Fitting a nanobody to an aromatic, charged site on a DNA alkylation repair protein

A surface that mixes exposed aromatic rings with charges of both signs sets a binder a double problem. The rings offer nonpolar area to cover, but the charged groups among them give up water reluctantly and need suitable partners in return. The target here, a DNA alkylation repair protein from Clostridia, presented such a surface across several helices and loops, and the binder was a nanobody of 120 residues. Every structure, and every gain, loss or tie described below, was a computational estimate and not a measurement.

Target sequence: MLKDSMQRTDLDRIKRLIINKSWWDSVDSLANIIGILCAKYPELVQNHILSWAESENIWLVRISVLFQLKYKENTDRELLKLIILKNTNNKEFFITKAFGWALREYSMTNKEWVKLFLESNTLQSLSVREASKYL

Starting nanobody: QVQLQESGGGLVQAGGSLRLSCAASGSISSIDVTGWYRQAPGKEREQVAGITVDGKPLYADSVKGRFTISRDNDTVYLQMNSLKPEDTAVYYCAAHKENPSRPGGWIAYWGQGTQVTVSS

Backbone model:
């Protein structure tokens, strides 16, 4: 892994991996790498991640939800909300489970925001169940 | 613990068909997705197909249209049609459970593998 030497142009290579070789067990490693890149180069969120959230490719959507998993206090919760709400009608297992995971993880940093988010919005039951695990 | 037993491998001529089975036992109620992987000698293990607990299939591009994954209760099947010599590999079944305590994490339970050999 060449994380320390990665540059913003590596995003295109990683995107090709997400599309062509992605599997549930390898995509989540790529989400962490994207999170590291976006922390180093925040403009990648606007230039790439937002378009992934609207993609027909479920793995790009899943990564757009999960790339902030490790951000804790640095999570852009308005971005997380935006991405989830753009996709609430998507019943795809890996996307609805990703909503649950991201919200569950963020609830360890901001429990009350996640509670309010779940009370104020309608998500698939799988997402709600997974997001609520530690509430 | 989850235990997986593959069966259905063997020798077949190119263009032929085989049906692999993966029988699961043990603590299987929390399994989220089960898949098939394959490894040819000297190559990295690669993804073949997967099926979620709600029955949705996924396929690698190299097998789309030729392979069909399905589930019947605790058994996952891989129907392999139009087999090619490059499909020759040991095929492994793997059951995955999301592990929220690991970053990006899945717990994987693996079978021992079943050999598929496709002759020209």
């Amino acid at each position: 892994m060449l994380k320390d030497s990665m540059q913003r142009t590596d995003l295109d290579r990683i995107k090709r991996l997400i599309i062509n070789k992605s599997w549930w067990d390898s995509v989540d490693s790529l989400a962490n790498i994207i999170g590291i890149l976006c922390a180093k180069y925040p403009e990648l969120v606007q230039n790439h991640i937002l378009s992934w959230a609207e993609s027909e490719n479920i793995w790009l959507v899943r990564i757009s939800v999960l790339f902030q998993l490790k951000y804790k206090e640095n999570t852009d919760r308005e971005l997380l909300k935006l991405i989830i709400l753009k996709n609430t009608n998507n019943k795809e297992f890996f996307i609805t489970k990703a909503f649950g995971w991201a919200l569950r993880e963020y609830s360890m940093t901001n429990k009350e925001w996640v509670k309010l988010f779940l009370e104020s919005n309608t998500l698939q039951s799988l997402s709600v169940r997974e997001a609520s695990k530690y509430l | 613990q989850v235990q997986l037993q593959e069966s259905g491998g063997g020798l077949v001529q190119a263009g032929g068909s085989l049906r692999l089975s993966c029988a699961a036992s043990g603590s299987i109620s929390s399994i989220d997705v089960t898949g098939w992987y394959r490894q040819a000698p000297g190559k990295e293990r690669e993804q073949v197909a997967g099926i979620t607990v709600d029955g949705k299939p996924l396929y690698a591009d190299s097998v789309k249209g030729r392979f069909t994954i399905s589930r019947d209760n605790d058994t996952v099947y891989l129907q392999m049609n139009s087999l090619k010599p490059e499909d020759t590999a040991v095929y492994y079944c793997a059951a995955h459970k999301e592990n929220p305590s690991r970053p990006g994490g899945w717990i994987a339970y693996w079978g021992q593998g079943t050999q598929v050999t496709v002759s020209s």

Residues are numbered sequentially along each chain, without an antibody numbering scheme. In the starting model, the binding loops CDR1 and CDR2 covered target Phe93 and Phe94, framework residues Tyr37 and Gln47 met target Trp23, and CDR3 reached from target Trp24 to Arg104. In each round, a script made substitutions in the best nanobody so far, called the template.

Round 1 changed His96 to Tyr and Glu98 to Asp in CDR3. The histidine had packed against and hydrogen bonded to target Trp24. The glutamate had rested on target Lys97 and Trp101, forming salt bridges with Lys97 and Arg104 while lying near the like charge of Glu130. The pair probably improved binding, according to the prediction, and became the template. Tyr96 spanned target Trp24 and Asp25, whereas the shorter Asp98 kept only the Lys97 bridge and remained near Glu130. The broader ring may have helped, but contacts were also lost, and neither substitution could be credited alone.

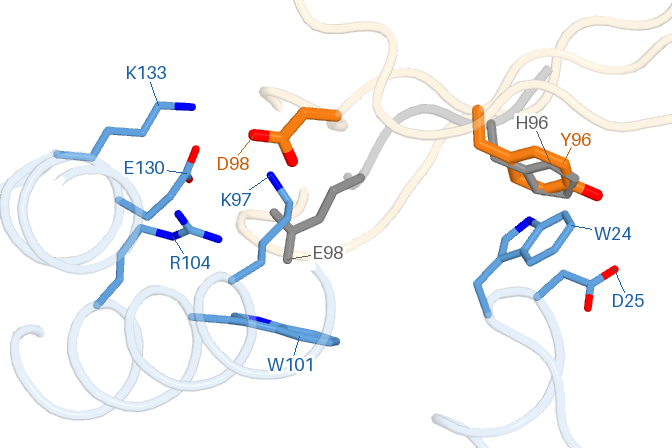
His96 to Tyr and Glu98 to Asp near target Trp24, Asp25, Lys97 and Arg104, with old side chains gray, new ones orange and target residues blue. In every panel, a dashed line is a polar contact in that particular model; the text follows the consensus of the predictions, so the two can differ.

Round 2 changed Ser30 to Asp in CDR1, and Thr52 to Tyr, Val53 to Ile and Gly55 to Asp in CDR2. Thr52 had lain against target Phe93 and Phe94, and Val53 against Phe93; the others had no lasting contact. With these introduced, much looser binding was predicted. The variant could not be placed reliably on the target, so crowding of the phenylalanines by larger side chains was only a conjecture.

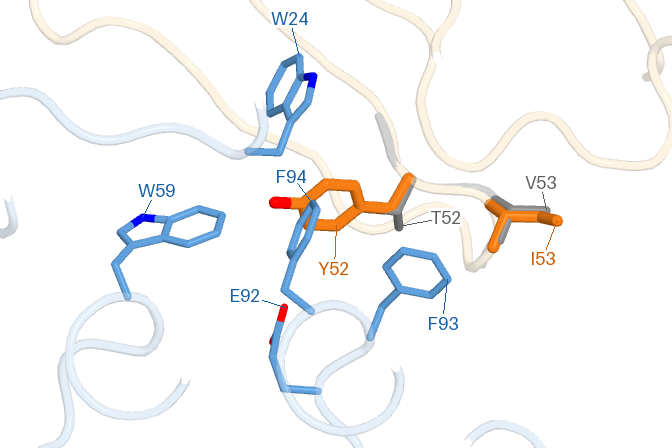
Thr52 to Tyr and Val53 to Ile, laid onto the template's pose beside target Phe93 and Phe94.

Round 3 combined Gly35 to Pro, Thr52 to Leu, Tyr96 to Asp and Trp106 to Thr. Gly35 in CDR1 had grazed target Trp24, Thr52 had met both phenylalanines, Tyr96 had covered Trp24 and Asp25, and Trp106 in CDR3 had packed on Trp24 and Phe94. This binder was a far weaker predicted candidate than the template, and its position was uncertain. Removing both rings from around target Trp24, and putting an acid near Asp25, were plausible causes.

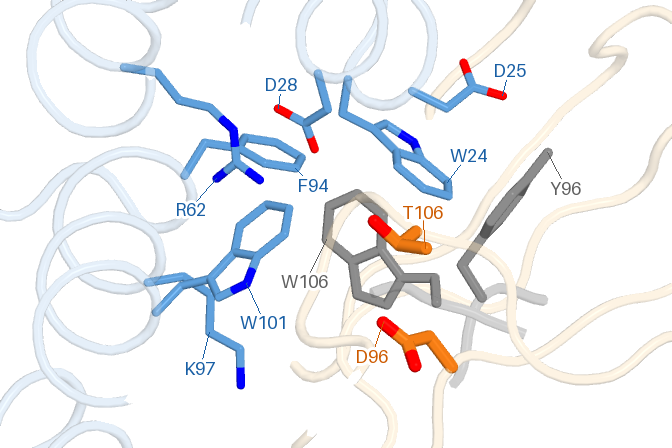
Trp106 to Thr and Tyr96 to Asp, with target Trp24, Asp25, Asp28 and Phe94.

Round 4 changed Gly50 to Pro and Leu58 to Asn in CDR2. The glycine had brushed target Trp23 and Trp24, and the leucine had packed against Trp24 and Phe94. The computed change in binding was a large decrease, and no dependable pose emerged. Proline restricts the backbone where glycine leaves it free, so it may have distorted the base of the loop, while asparagine offered less nonpolar surface.

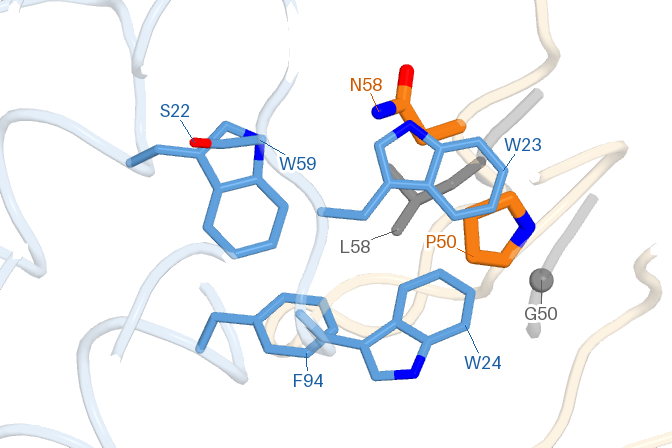
Leu58 to Asn and Gly50 to Pro, laid onto the template's pose near target Trp23, Trp24 and Phe94.

Round 5 made Asp32 to Gln, Thr52 to Phe, Tyr96 to Arg and Asp98 to Tyr. Asp32 in CDR1 had touched target Phe93 and, like Asp98, formed a salt bridge with target Lys97. Thr52 and Tyr96 had sat on the phenylalanines and on Trp24 and Asp25, respectively. In the presence of these substitutions, predicted binding appeared greatly diminished. The pose was unresolved, but leaving target Lys97 without either acidic partner was a likely contributor.

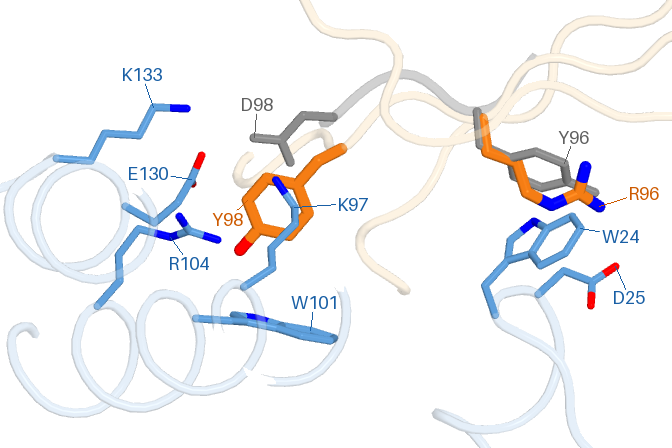
Asp98 to Tyr and Tyr96 to Arg, laid onto the template's pose with target Trp24, Asp25, Lys97 and Arg104.

Round 6 changed Asp32, still paired with target Lys97, to Phe, and Pro103 to Glu. This CDR3 proline had packed on target Arg104 and Tyr134, with a backbone hydrogen bond to Trp101. Modelled binding by the variant trailed that of the template. Phe32 kept the contact with target Phe93 but could not form the salt bridge, and Glu103 only skimmed Trp101. Either loss might have been responsible.

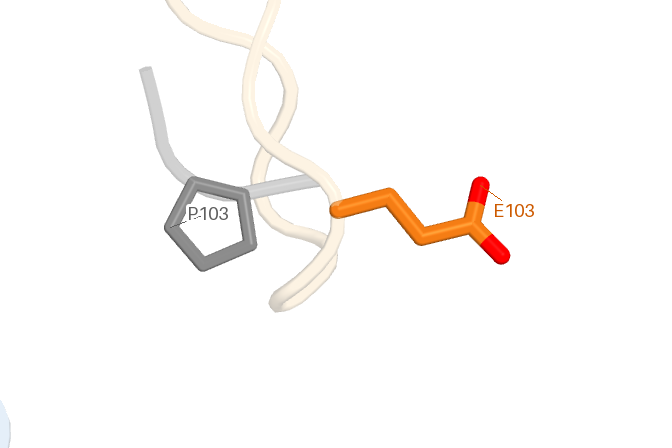
Pro103 to Glu, with the old binder laid onto the new pose and no target residue close enough to be drawn.

Round 7 changed the same Pro103 to Ala, together with Gly105 to Ser, where the glycine had lightly touched target Trp101. These substitutions were predicted to improve binding and were carried forward. Ala103 settled against target Leu69 and Glu105, while Ser105 still only grazed Trp101. Binder Asp98 gained packing on target Lys97 and Trp101 and a hydrogen bond to the latter, although Trp106 lost its packing on Trp24 and Phe94. The benefit may therefore have come from a reseating of CDR3 as a whole.

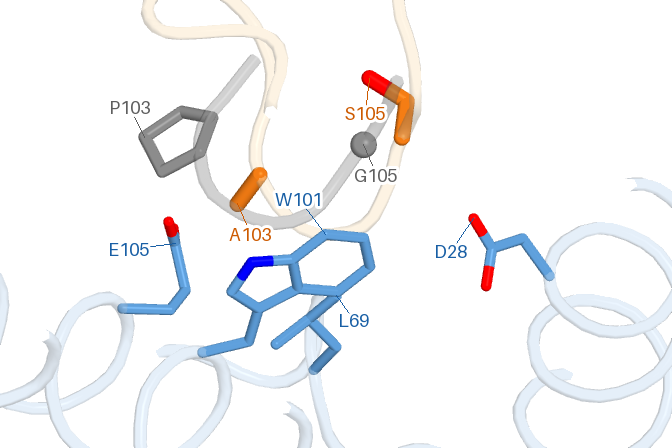
Pro103 to Ala and Gly105 to Ser, with the old binder laid onto the new pose near target Leu69, Trp101 and Glu105.

Round 8 changed Val53, which lay on target Phe93, to Phe, and Trp106 to Arg. The tryptophan had by then packed on target Trp101 and hydrogen bonded to Asp28 and the Trp24 backbone. Introducing the pair gave much looser computed binding. Phe53 scarcely reached target Phe93, and Arg106 formed a salt bridge with Asp28 but approached the positive Arg62. Binder Asp98 also lost its hold on target Trp101. The new bridge apparently did not repay the lost packing and nearby repulsion.

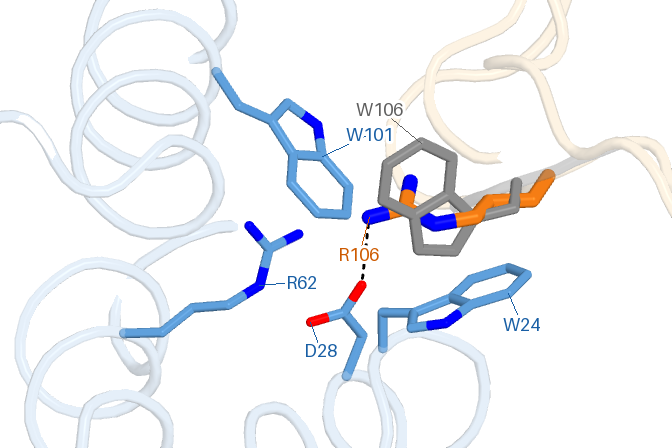
Trp106 to Arg among target Trp24, Asp28, Arg62 and Trp101.

Round 9 changed Leu58 to Gln and Pro100, in CDR3, to Lys. Both had made only glancing contacts, the leucine with target Trp23, Trp59 and Phe94, and the proline with Lys133 and Tyr134. The resulting binder was a candidate comparable to the template in prediction, and was not retained. Gln58 packed on target Trp23 and hydrogen bonded to the Ser22 backbone. Lys100 contacted target Lys133 and Tyr134 and paired with Glu130, but came near Lys97 and Arg104, so attraction and repulsion may have cancelled.

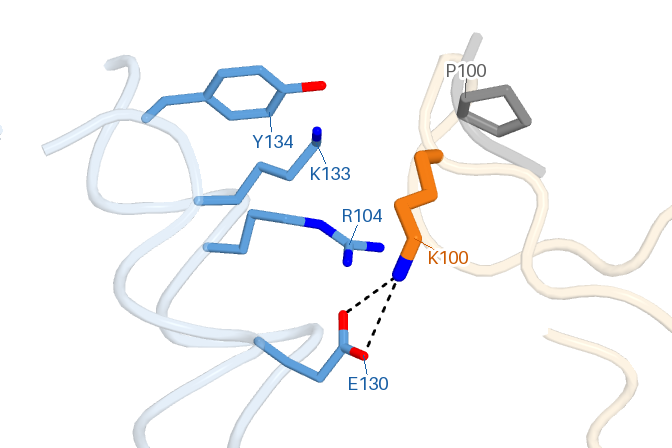
Pro100 to Lys beside target Arg104, Glu130, Lys133 and Tyr134.

Round 10 changed Gly35, at the edge of target Trp24, to His, and Trp106, which touched target Trp24, Asp28 and Trp101, to Tyr. The predicted change in binding was a steep decrease, with no trustworthy placement. Histidine may not have fitted where glycine had been, or tyrosine may have failed to reproduce the indole's shape and hydrogen bonding.

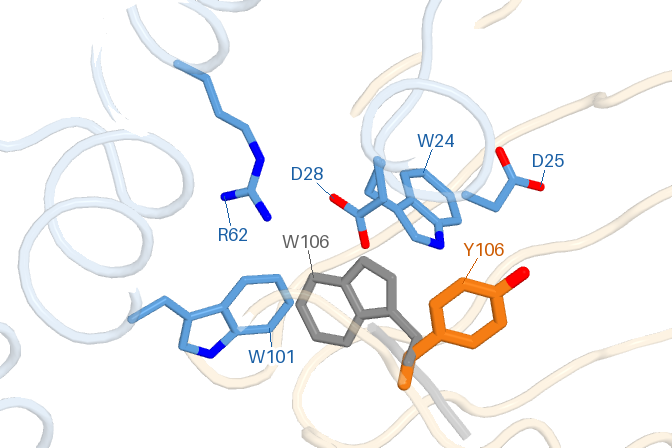
Trp106 to Tyr, laid onto the template's pose near target Trp24, Asp28 and Trp101.

Round 11 combined Val53 to Ala, Tyr96 to Gly, Asp98 to Arg and Pro100 to Ile. Val53 had touched target Phe93, and Pro100 had grazed Lys133 and Tyr134. Tyr96 had packed on target Trp24 and hydrogen bonded to Asp25, while Asp98 had bridged Lys97 and Arg104 and bonded to Trp101. With these substitutions present, modelled binding appeared sharply diminished, and the pose was unreliable. Reversing the charge beside the target's basic residues probably compounded the loss of the tyrosine ring.

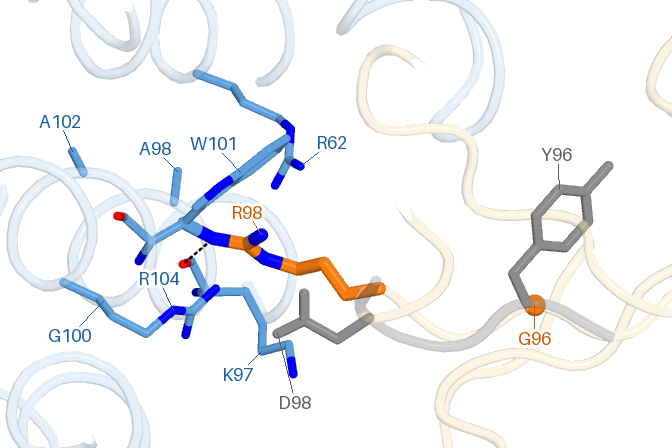
Asp98 to Arg and Tyr96 to Gly, with target Arg62, Lys97, Trp101 and Arg104.

Round 12 made Ser29 to Asp, Thr52 to Tyr, Val53 to Ile and Ala103 to Pro. Ser29 in CDR1 had no persistent contact, Thr52 and Val53 had lain on the target's phenylalanines, and Ala103 on its Leu69 and Glu105. Predicted binding fell far behind that of the template, again without a credible pose. The CDR2 pair shared with round 2 was the natural suspect, although it was never tested alone.

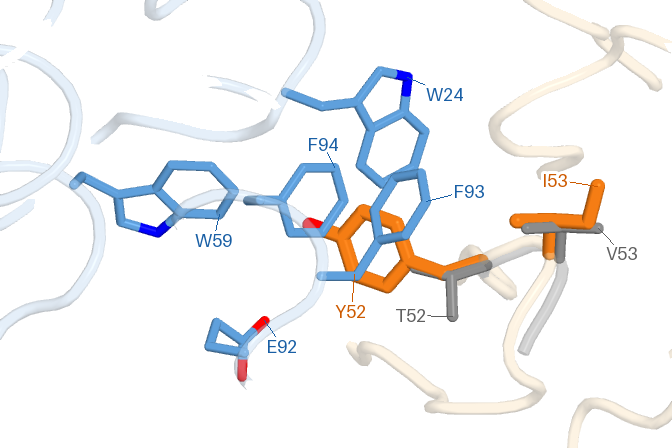
Thr52 to Tyr and Val53 to Ile, laid onto the template's pose near target Glu92, Phe93 and Phe94.

Round 13 changed Asp54 to Asn and Lys56 to Arg in CDR2, and Tyr96 to Arg and Arg102 to Val in CDR3. Asp54 and Lys56 had brushed target Phe93 and Glu92, respectively, Tyr96 had engaged Trp24 and Asp25, and Arg102 had no stable partner. The set probably impaired binding severely, by the computed estimate. Asn54 packed on target Phe93, Arg56 paired with Glu92, and Val102 remained free. Arg96 kept contact with target Trp24 but left Asp25 for a salt bridge with Asp28, close to Arg62. As in round 8, this positive neighbor may have made arginine a poor fit.

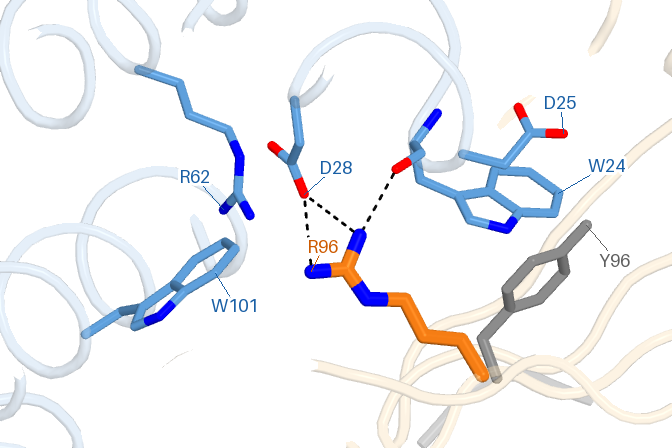
Tyr96 to Arg among target Trp24, Asp25, Asp28 and Arg62.

Round 14 made Asp54 to Gln, Lys56 to Arg, Pro57 to Ala and the binder's own Lys97 to Leu. The first two had only skirted target Phe93 and Glu92, and the others had no regular contact. When these were introduced, tighter binding was predicted, and the variant became the template. Gln54 packed on target Phe93, Arg56 packed and formed a salt bridge with Glu92, and Ala57 and Leu97 stayed off the target. Binder Leu58 also gained packing on target Trp59 and Phe94. A more closely seated CDR2 was the likely reason, and the similar gains in round 13 pointed to Arg96 or Val102 as that round's liability.

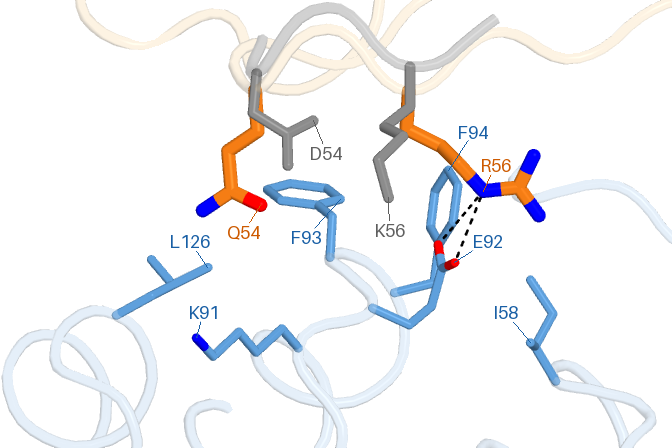
Lys56 to Arg and Asp54 to Gln beside target Glu92, Phe93 and Phe94.

Round 15 changed Asp32 to Asn, Asp98 to Tyr, Ala103 to Ile and Gly104 to Met. Both aspartates had paired with target Lys97, and Asp98 also with Arg104. Ala103 had lightly touched target Leu69 and Glu105, and Gly104 had grazed Asp28, Leu69 and Trp101. This binder was a much weaker predicted candidate than the template. Asn32 hydrogen bonded to target Lys97, Tyr98 packed on Lys97 and Trp101, and Ile103 and Met104 added packing around Leu69. The extra packing seemingly could not replace the salt bridges.

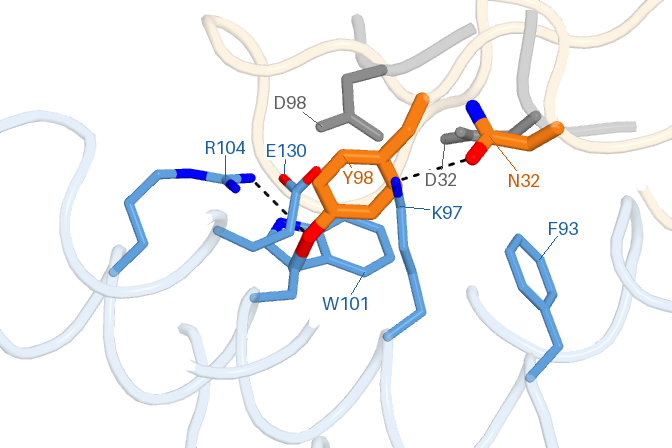
Asp98 to Tyr and Asp32 to Asn, with target Phe93, Lys97, Trp101 and Arg104.

The best design was thus the round 14 variant, which carried the substitutions of rounds 1, 7 and 14. Its modelled interface was confident, and its predicted binding far surpassed that of the starting nanobody.

Final nanobody: QVQLQESGGGLVQAGGSLRLSCAASGSISSIDVTGWYRQAPGKEREQVAGITVQGRALYADSVKGRFTISRDNDTVYLQMNSLKPEDTAVYYCAAYLDNPSRAGSWIAYWGQGTQVTVSS

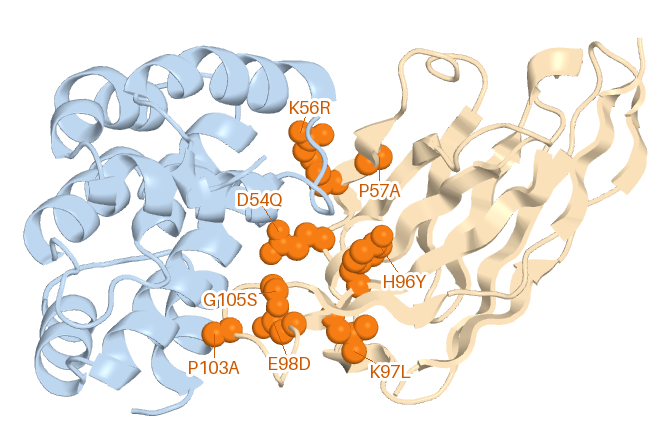
The whole final complex, with the target pale blue, the binder pale orange and side chains that differ from the start as orange spheres.

The predictions favored acids at binder positions 32 and 98, facing target Lys97 and Arg104, and aromatic rings at 96 and 106, with tyrosine against target Trp24 and Asp25 and tryptophan between Asp28 and Trp101. On the target's phenylalanines they favored the compact binder residues Val33, Thr52 and Val53, flanked by Gln54 and by Arg56, which reached target Glu92. Binder position 58 accepted leucine or glutamine, small residues at 103 and 105 suited CDR3, and Tyr37 and Gln47, never varied, bonded to target Asp25.

The predictions disfavored variants that removed those acids, enlarged binder positions 52 and 53, replaced Gly35 or Gly50, or brought arginine near target Arg62. Because substitutions always came in groups, these preferences remained inferences. Taken together, they suggested that a new contact was most useful when it left the existing salt bridges and aromatic anchors intact.